Mutating a nanobody against a Vibrio DUF4314 protein

The starting design is a 124-residue nanobody (VHH) that lies across a helix of its target, a DUF4314 domain-containing protein from the Vibrio harveyi group, and extends CDR3 to a strand edge. All structures here are models, and every effect on binding comes from a calculated interface score rather than an experiment.

Target: MKIEGMPSQFKVNMVKNSFPEGTRIEMLSMQNDPDPIPTGTKGTVKSVDDMGTLLMSWDNGRTLGVCVLEGDEVKII

Starting nanobody: QVQLVESGGGLVQAGGSLTLSCVASGRTYNIQAMGWFRQAPGKEREFVAAINLIDGNTNYADSVKGRFTISRDDAKNTVYLQMNSLKPEETAVYYCAALRVETDDGRFKPKDYWGQGTQVTVSS

The two are predicted to dock like this:
């Protein structure tokens, strides 16, 4: 999933507003990584970096980030 | 969904001023930002100005800084573009755009919405 138009700072700010520290999420789709977080895995958002990447603490012990502006899909639980 | 309707376009002399309006309607919750783009004949659509509806921060293309001002109505769902000291090369169709997050089922689904555009013609 990709969004167009607005300067990246607005898109990154949107992600920061949507995913404050402590937000619980479930992985739905990660198609841009060779070793993706499996669909259904739950985790906690630690922060959002300046590229709009969710920095994660997954319940399975992994920390792989989520790129919601580059097509990764998650559900807020 | 979201509908964006621009108004305020028209013919203006070089050096003149014009105010564009954009009203958002429909499912307007979670609109994160609104802004203006323009497209001159034969050219790609280009960014003009945007405002973050959460914190009020603005951003402008370098070519319009100091001459154009984006603002919003406290009543929500409307943004304005005040265009001063207009130049003939700013003749274009001006489009309103909005960045919204759809959250109906808990999924994070960012989307862009676009208006149909309003013509601005700056004569020399």
């Amino acid at each position: 999933m990709k969004i167009e138009g607005m300067p990246s700072q607005f898109k990154v700010n949107m992600v920061k507003n949507s995913f404050p520290e402590g937000t619980r999420i479930e992985m739905l789709s990660m198609q841009n990584d060779p070793d993706p977080i499996p669909t259904g895995t739950k985790g906690t958002v630690k922060s959002v970096d300046d590229m709009g990447t969710l920095l994660m603490s997954w319940d399975n012990g992994r920390t792989l980030g989520v790129c919601v502006l580059e097509g990764d899909e998650v559900k807020i639980i | 969904q979201v509908q964006l309707v621009e108004s305020g376009g028209g013919l203006v002399q070089a050096g003149g001023s014009l105010t564009l309006s954009c009203v958002a309607s429909g499912r307007t919750y979670n609109i994160q930002a609104m802004g203006w783009f323009r497209q001159a004949p034969g050219k790609e659509r280009e960014f003009v100005a945007a405002i973050n509806l959460i914190d009020g921060n603005t951003n402008y293309a370098d070519s319009v800084k100091g001459r154009f001002t984006i603002s919003r109505d406290d009543a929500k769902n409307t943004v304005y573009l005040q265009m001063n000291s207009l130049k003939p090369e700013e003749t274009a169709v001006y489009y309103c755009a909005a960045l919204r997050v759809e959250t109906d089922d808990g999924r994070f689904k960012p989307k862009d919405y676009w208006g149909q555009g309003t013509q601005v013609t700056v004569s020399s």

Numbering is sequential along each chain, with no antibody scheme. On the target helix, Phe10 sits among the nanobody's Ala33, Ala50, Asn52 and Asn59, while Met14 is surrounded by Gln32, Leu99, Val101, Phe108 and Pro110. Gln32 also hydrogen-bonds to target Asn17, and framework residues Phe37 and Phe47 cover the target loop from Gly5 to Pro7. In CDR3, Gly106 and Phe108 make backbone hydrogen bonds to target Ile76 and Val74, and Arg107 forms a salt bridge with target Glu73.

Each mutant is made from, and compared with, the best design so far, which I call the reference.

1. F108H sends computed binding sharply down. Phe108 in CDR3 rests against target Met14, Ser18, Phe19 and Val68, a mostly hydrophobic patch beside its backbone bond to Val74. With histidine, the complex cannot be modelled reliably, so there are no new contacts to interpret. A smaller, polar ring is probably a poor substitute in such greasy surroundings.

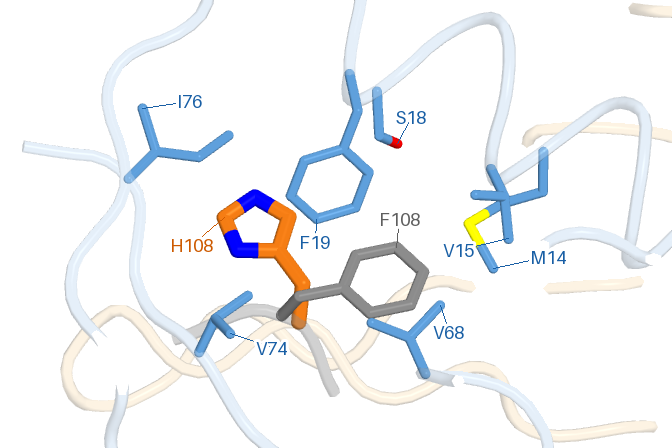
F108H near target Met14, Ser18, Phe19 and Val68, with the old side chain gray, the new one orange and target residues blue. In every panel, a dashed line is a polar contact in that particular model; the text counts only contacts that most of the models share.

2. The N52S, V101W mutant is predicted to bind worse. Ser52 in CDR2 keeps the contact with target Phe10. In CDR3, Val101 touches target Met14, and tryptophan extends this to Val15 and Ser18, hydrogen-bonding to the latter. Nanobody Asp112 also gains a salt bridge to target Lys11. However, Phe108 loses target Ser18 and Pro110 loses Met14. The indole may be crowding its neighbors, though the two mutations are not separated here.

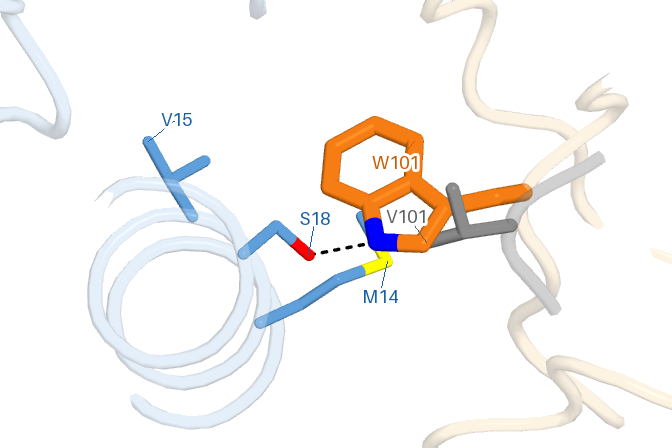
V101W with target Met14, Val15 and Ser18.

3. With G35A and R100K, predicted affinity increases. Position 35 in CDR1 only grazes target Met6 as either glycine or alanine, and position 100 in CDR3 has no consistent partner as either arginine or lysine. The contacts don't explain the gain, and neither mutation can be credited alone. Both go into the reference.

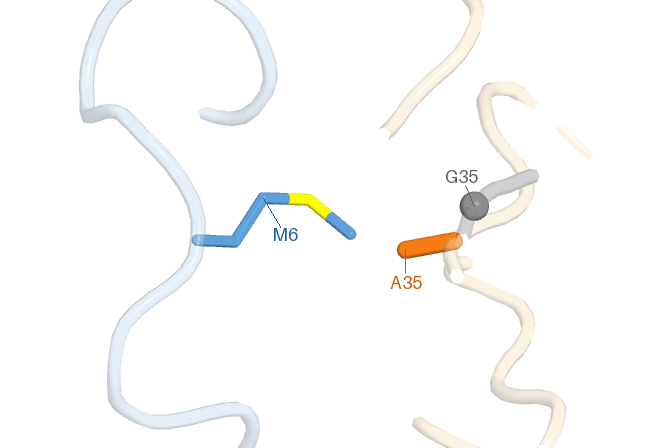
G35A beside target Met6.

4. P110L makes a much poorer predicted binder. In the reference, Pro110 of CDR3 touches target Met1 and Met14, whereas leucine keeps only Met14. Leucine may give up proline's restraint on the loop without reaching any new surface in return.

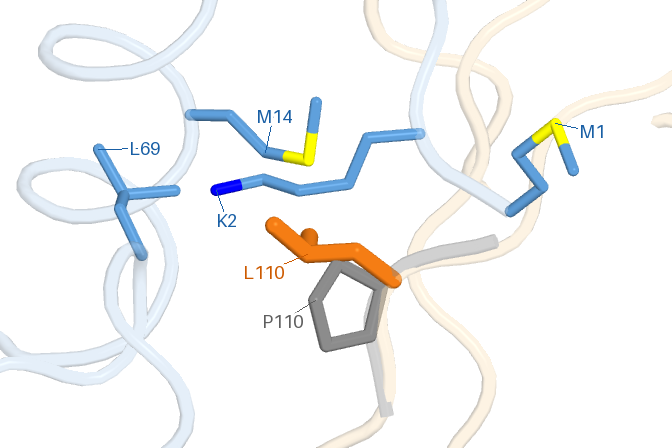
P110L among target Met1, Lys2, Met14 and Leu69.

5. A35V with L99D is far inferior by the score. Ala35 is in marginal contact with target Met6, while Leu99 in CDR3 lies against Met1, Lys11 and Met14. The mutant yields no trustworthy bound structure. Burying a carboxylate between methionines should be costly even with a lysine nearby, but the branched valine could also contribute.

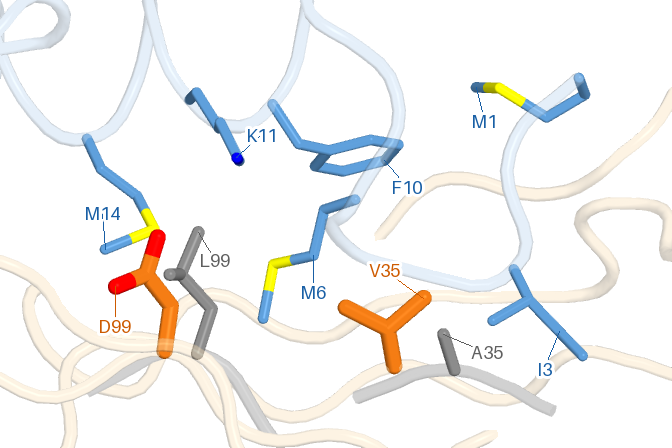
L99D and A35V near target Met1, Met6, Phe10, Lys11 and Met14.

6. Computed binding goes up with N52S and R107H. In the current reference, Arg107 touches target Leu28 but no longer shows its starting salt bridge. Histidine keeps Leu28 and hydrogen-bonds to Glu73. Ser52 stays on target Phe10 and adds a hydrogen bond to Asn13. Nearby, nanobody Asp55 also bonds to Asn13, and Ile54 settles against Asn13 and Asn17. The shorter serine plausibly lets CDR2 approach the helix, although either end of the interface could account for the gain. Both mutations are kept.

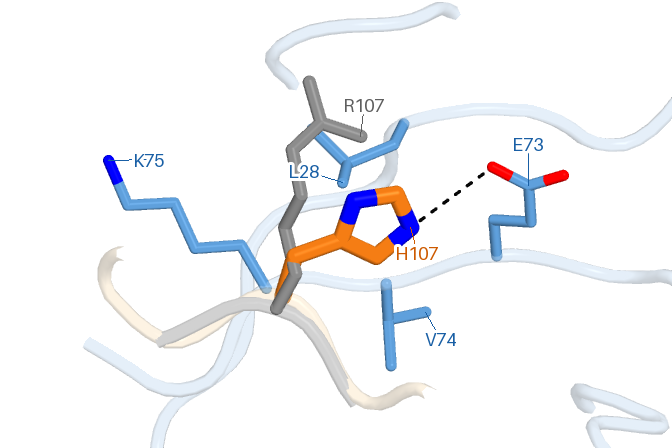
R107H with target Leu28, Glu73, Val74 and Lys75.

7. P110Y gives a better predicted binder. Proline here contacts only target Met14, while tyrosine spans Met14 and Leu69, and nanobody Asp112 loses its contact with target Lys2. The long aromatic side chain seems to reach hydrophobic surface that leucine missed in mutant 4. Tyr110 joins the reference.

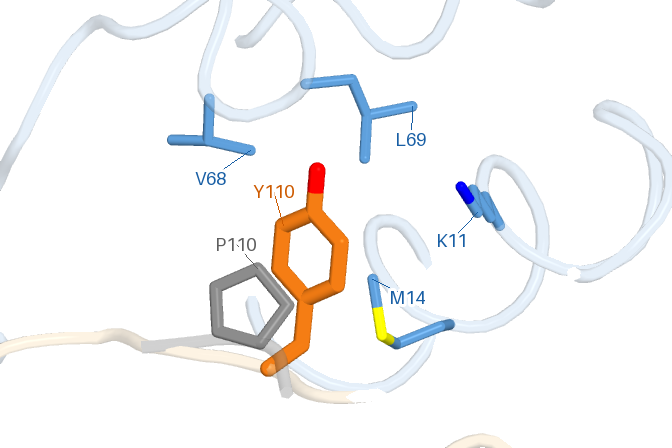
P110Y among target Lys11, Met14, Val68 and Leu69.

8. S52R plus H107I is predicted to bind much worse. Arg52 touches target Phe10 and Asn13 but lacks serine's hydrogen bond, and nanobody Ile54 comes off Asn13. Ile107 retains target Leu28 but loses Glu73, to which a hydrocarbon side chain cannot donate a hydrogen bond. Polar contacts disappear at both sites, so the cost cannot be assigned to one.

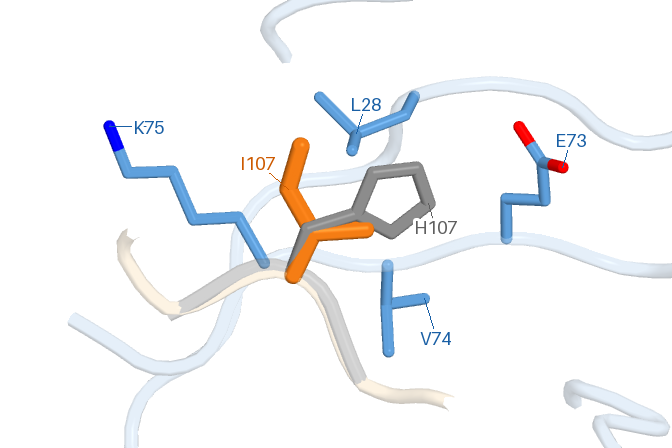
H107I with target Leu28, Glu73, Val74 and Lys75.

9. Predicted affinity decreases steeply for A35L and D55H. Ala35 now rests on target Met6, and the larger leucine finds no additional partner. His55 in CDR2 hydrogen-bonds to target Asn17 where aspartate bonded to Asn13, and Ser52 and Ile54 lose Asn13 as well. Histidine may rearrange CDR2, or leucine may wedge the surfaces apart.

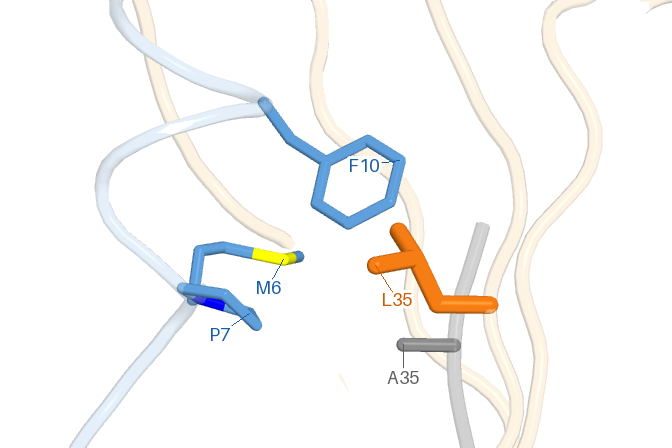
A35L near target Met6, Pro7 and Phe10.

10. G106T is inferior by the score. The backbone hydrogen bond to target Ile76 survives, so the contacts offer no explanation. Glycine can adopt backbone angles that strain other residues, especially beta-branched ones, and this part of CDR3 may need that freedom.

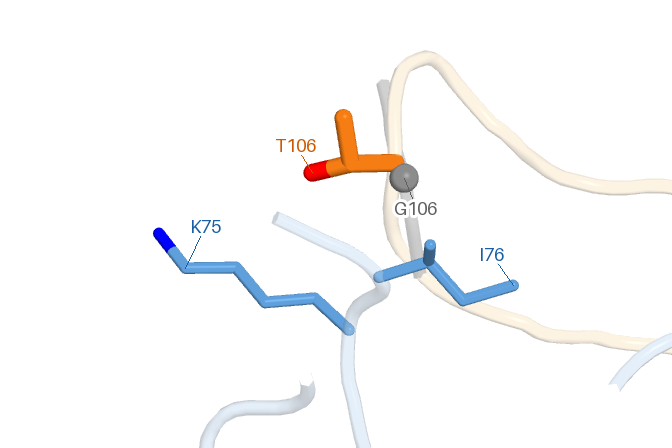
G106T beside target Lys75 and Ile76.

11. For G106N with Y110Q, computed binding falls a long way. Asn106 keeps the backbone bond to target Ile76. Gln110 holds Met14 but loses Leu69, and nanobody His107 no longer nestles against target Glu73. New contacts from nanobody Phe37, Ala97 and Asp112 to target Met6, Ile3 and Lys2, respectively, do not compensate. Losing the aromatic ring and losing the glycine are both plausible causes.

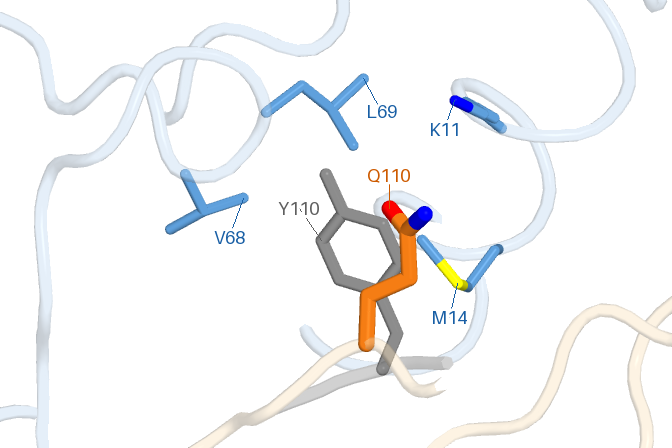
Y110Q among target Lys11, Met14, Val68 and Leu69.

12. The S52K, D112E mutant is a poorer predicted binder. Asp112 in CDR3 only skims target Gly5, Met6 and Lys11, whereas the longer glutamate lies against Gly5 and Met6, hydrogen-bonds to the Met6 backbone and forms a salt bridge with Lys11. Nanobody Arg45 and Leu99 also pick up target Ile3 and Phe10. But Lys52, like arginine before it, touches Asn13 without serine's hydrogen bond, Ile54 loses Asn13, and Ala33 loses Phe10. I suspect bulk at 52 outweighs the new contacts, though D112E is not tested alone.

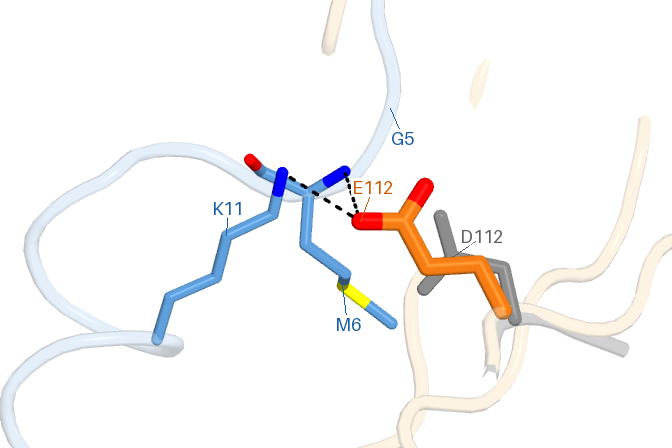
D112E with target Gly5, Met6 and Lys11.

13. D55Q and G106D together lower computed binding. Asp106 keeps the backbone bond to target Ile76 and adds contact with Lys75, and nanobody Glu44 reaches target Lys2. Gln55 merely brushes target Asn13, where aspartate made a hydrogen bond, and Ser52 and Ile54 lose their hold on it too. Either the loosened CDR2 or the missing glycine could be responsible.

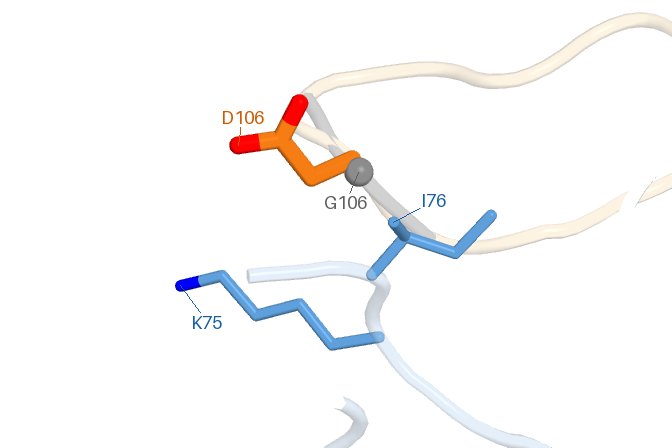
G106D beside target Lys75 and Ile76.

14. Q32R leaves predicted affinity about the same. Arginine in this CDR1 position keeps the contact with target Met14 but drops glutamine's hydrogen bond to Asn17. That bond may be worth little, as is common where water can replace it. The reference keeps Gln32.

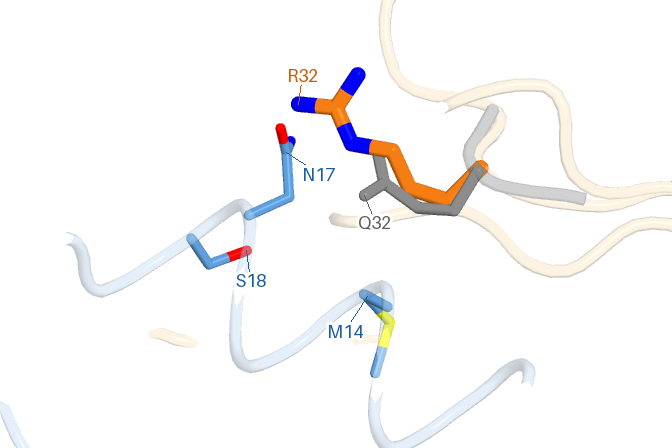
Q32R near target Met14, Asn17 and Ser18.

15. With A98Q, the nanobody is predicted to bind far worse. Ala98, at the base of CDR3, has a faint contact with target Met6, and glutamine has no persistent contact at all. So small a loss hardly explains the drop. A longer polar side chain may disturb how the loop is seated on the nanobody.

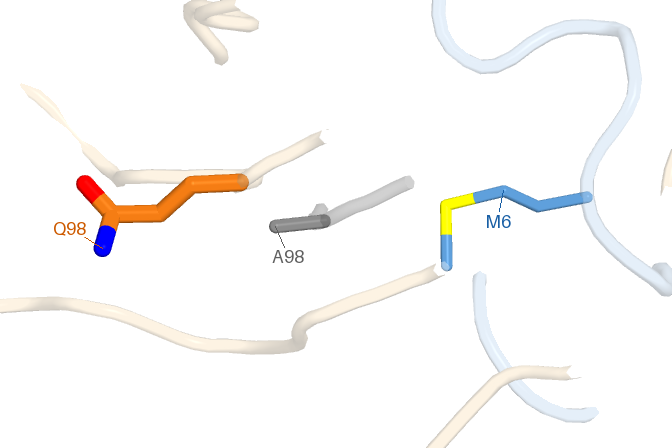
A98Q near target Met6.

16. G106K with Y110L is a far poorer predicted binder. Lys106 keeps the backbone bond and lies along target Lys75 and Ile76, putting like charges close together, and nanobody His107 also reaches Lys75. Leu110 touches target Met14 but not Leu69. Farther off, Gln32 loses its bond to target Asn17, and Ser52 and Ile54 lose Asn13. The result fits mutants 4 and 10, so both mutations may be costly.

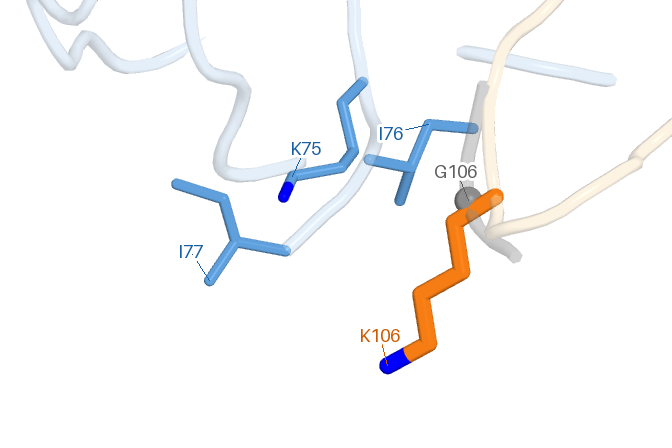
G106K with target Lys75, Ile76 and Ile77.

17. V101F and E102D bring a large decrease in predicted affinity. Phe101 adds target Ser18 to valine's contact with Met14, while nanobody His107 loses its close fit against target Glu73. Position 102 stays clear of the target with either acid. As in mutant 2, an aromatic at 101 might displace the rest of CDR3, but the shorter aspartate could also alter the loop.

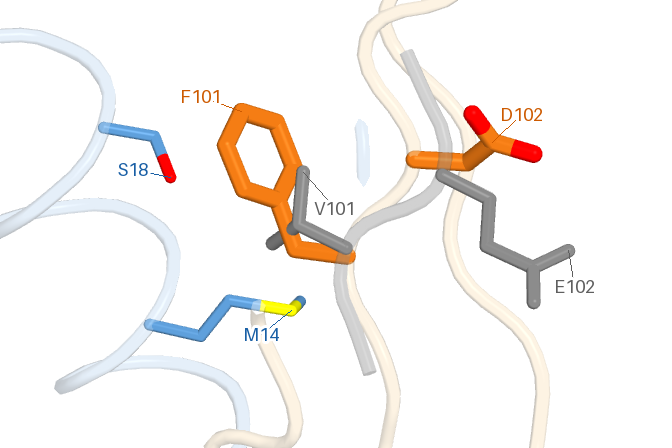
V101F and E102D with target Met14 and Ser18.

The best design overall is mutant 7, which carries G35A, N52S, R100K, R107H and P110Y. It is far superior to the start by the score, and its interface is modelled with confidence.

Final nanobody: QVQLVESGGGLVQAGGSLTLSCVASGRTYNIQAMAWFRQAPGKEREFVAAISLIDGNTNYADSVKGRFTISRDDAKNTVYLQMNSLKPEETAVYYCAALKVETDDGHFKYKDYWGQGTQVTVSS

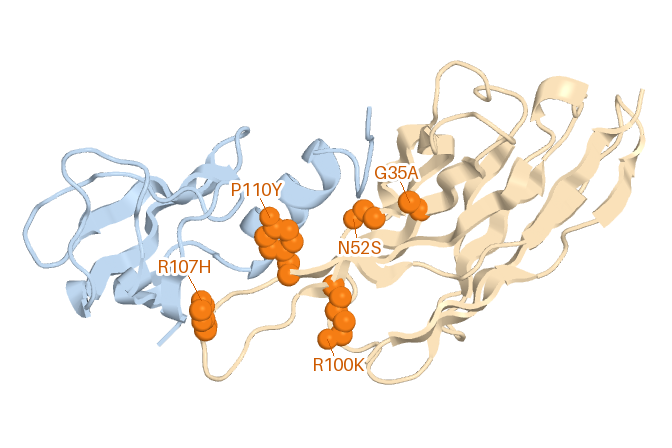
The whole final complex, with the target pale blue, the nanobody pale orange and side chains that differ from the start as orange spheres.

For this target, the predictions favor hydrophobic cover around Met14 and the neighboring Phe19, Val68 and Leu69. The best single-mutation evidence is for nanobody Phe108 and Tyr110, with Leu99 and a compact Val101 completing that surface. Target Phe10 and Met6 appear to suit small residues such as nanobody Ala33, Ala35 and Ala50. The short polar Ser52 and Asp55 are favored opposite target Asn13, and His107 opposite Glu73, although these preferences come from paired mutations. Along the target strand, the models favor keeping the backbone bonds to Val74 and Ile76, with glycine at nanobody position 106.

The predictions argue against histidine at nanobody position 108, leucine at 110, glutamine at 98 and threonine at 106. Less directly, they disfavor charge at 99, bulk at 35, 52 or 101, and other replacements of Gly106. Position 32 tolerates arginine. Added contacts alone are a poor guide here, since several mutants gain them while losing established ones and are predicted to bind worse.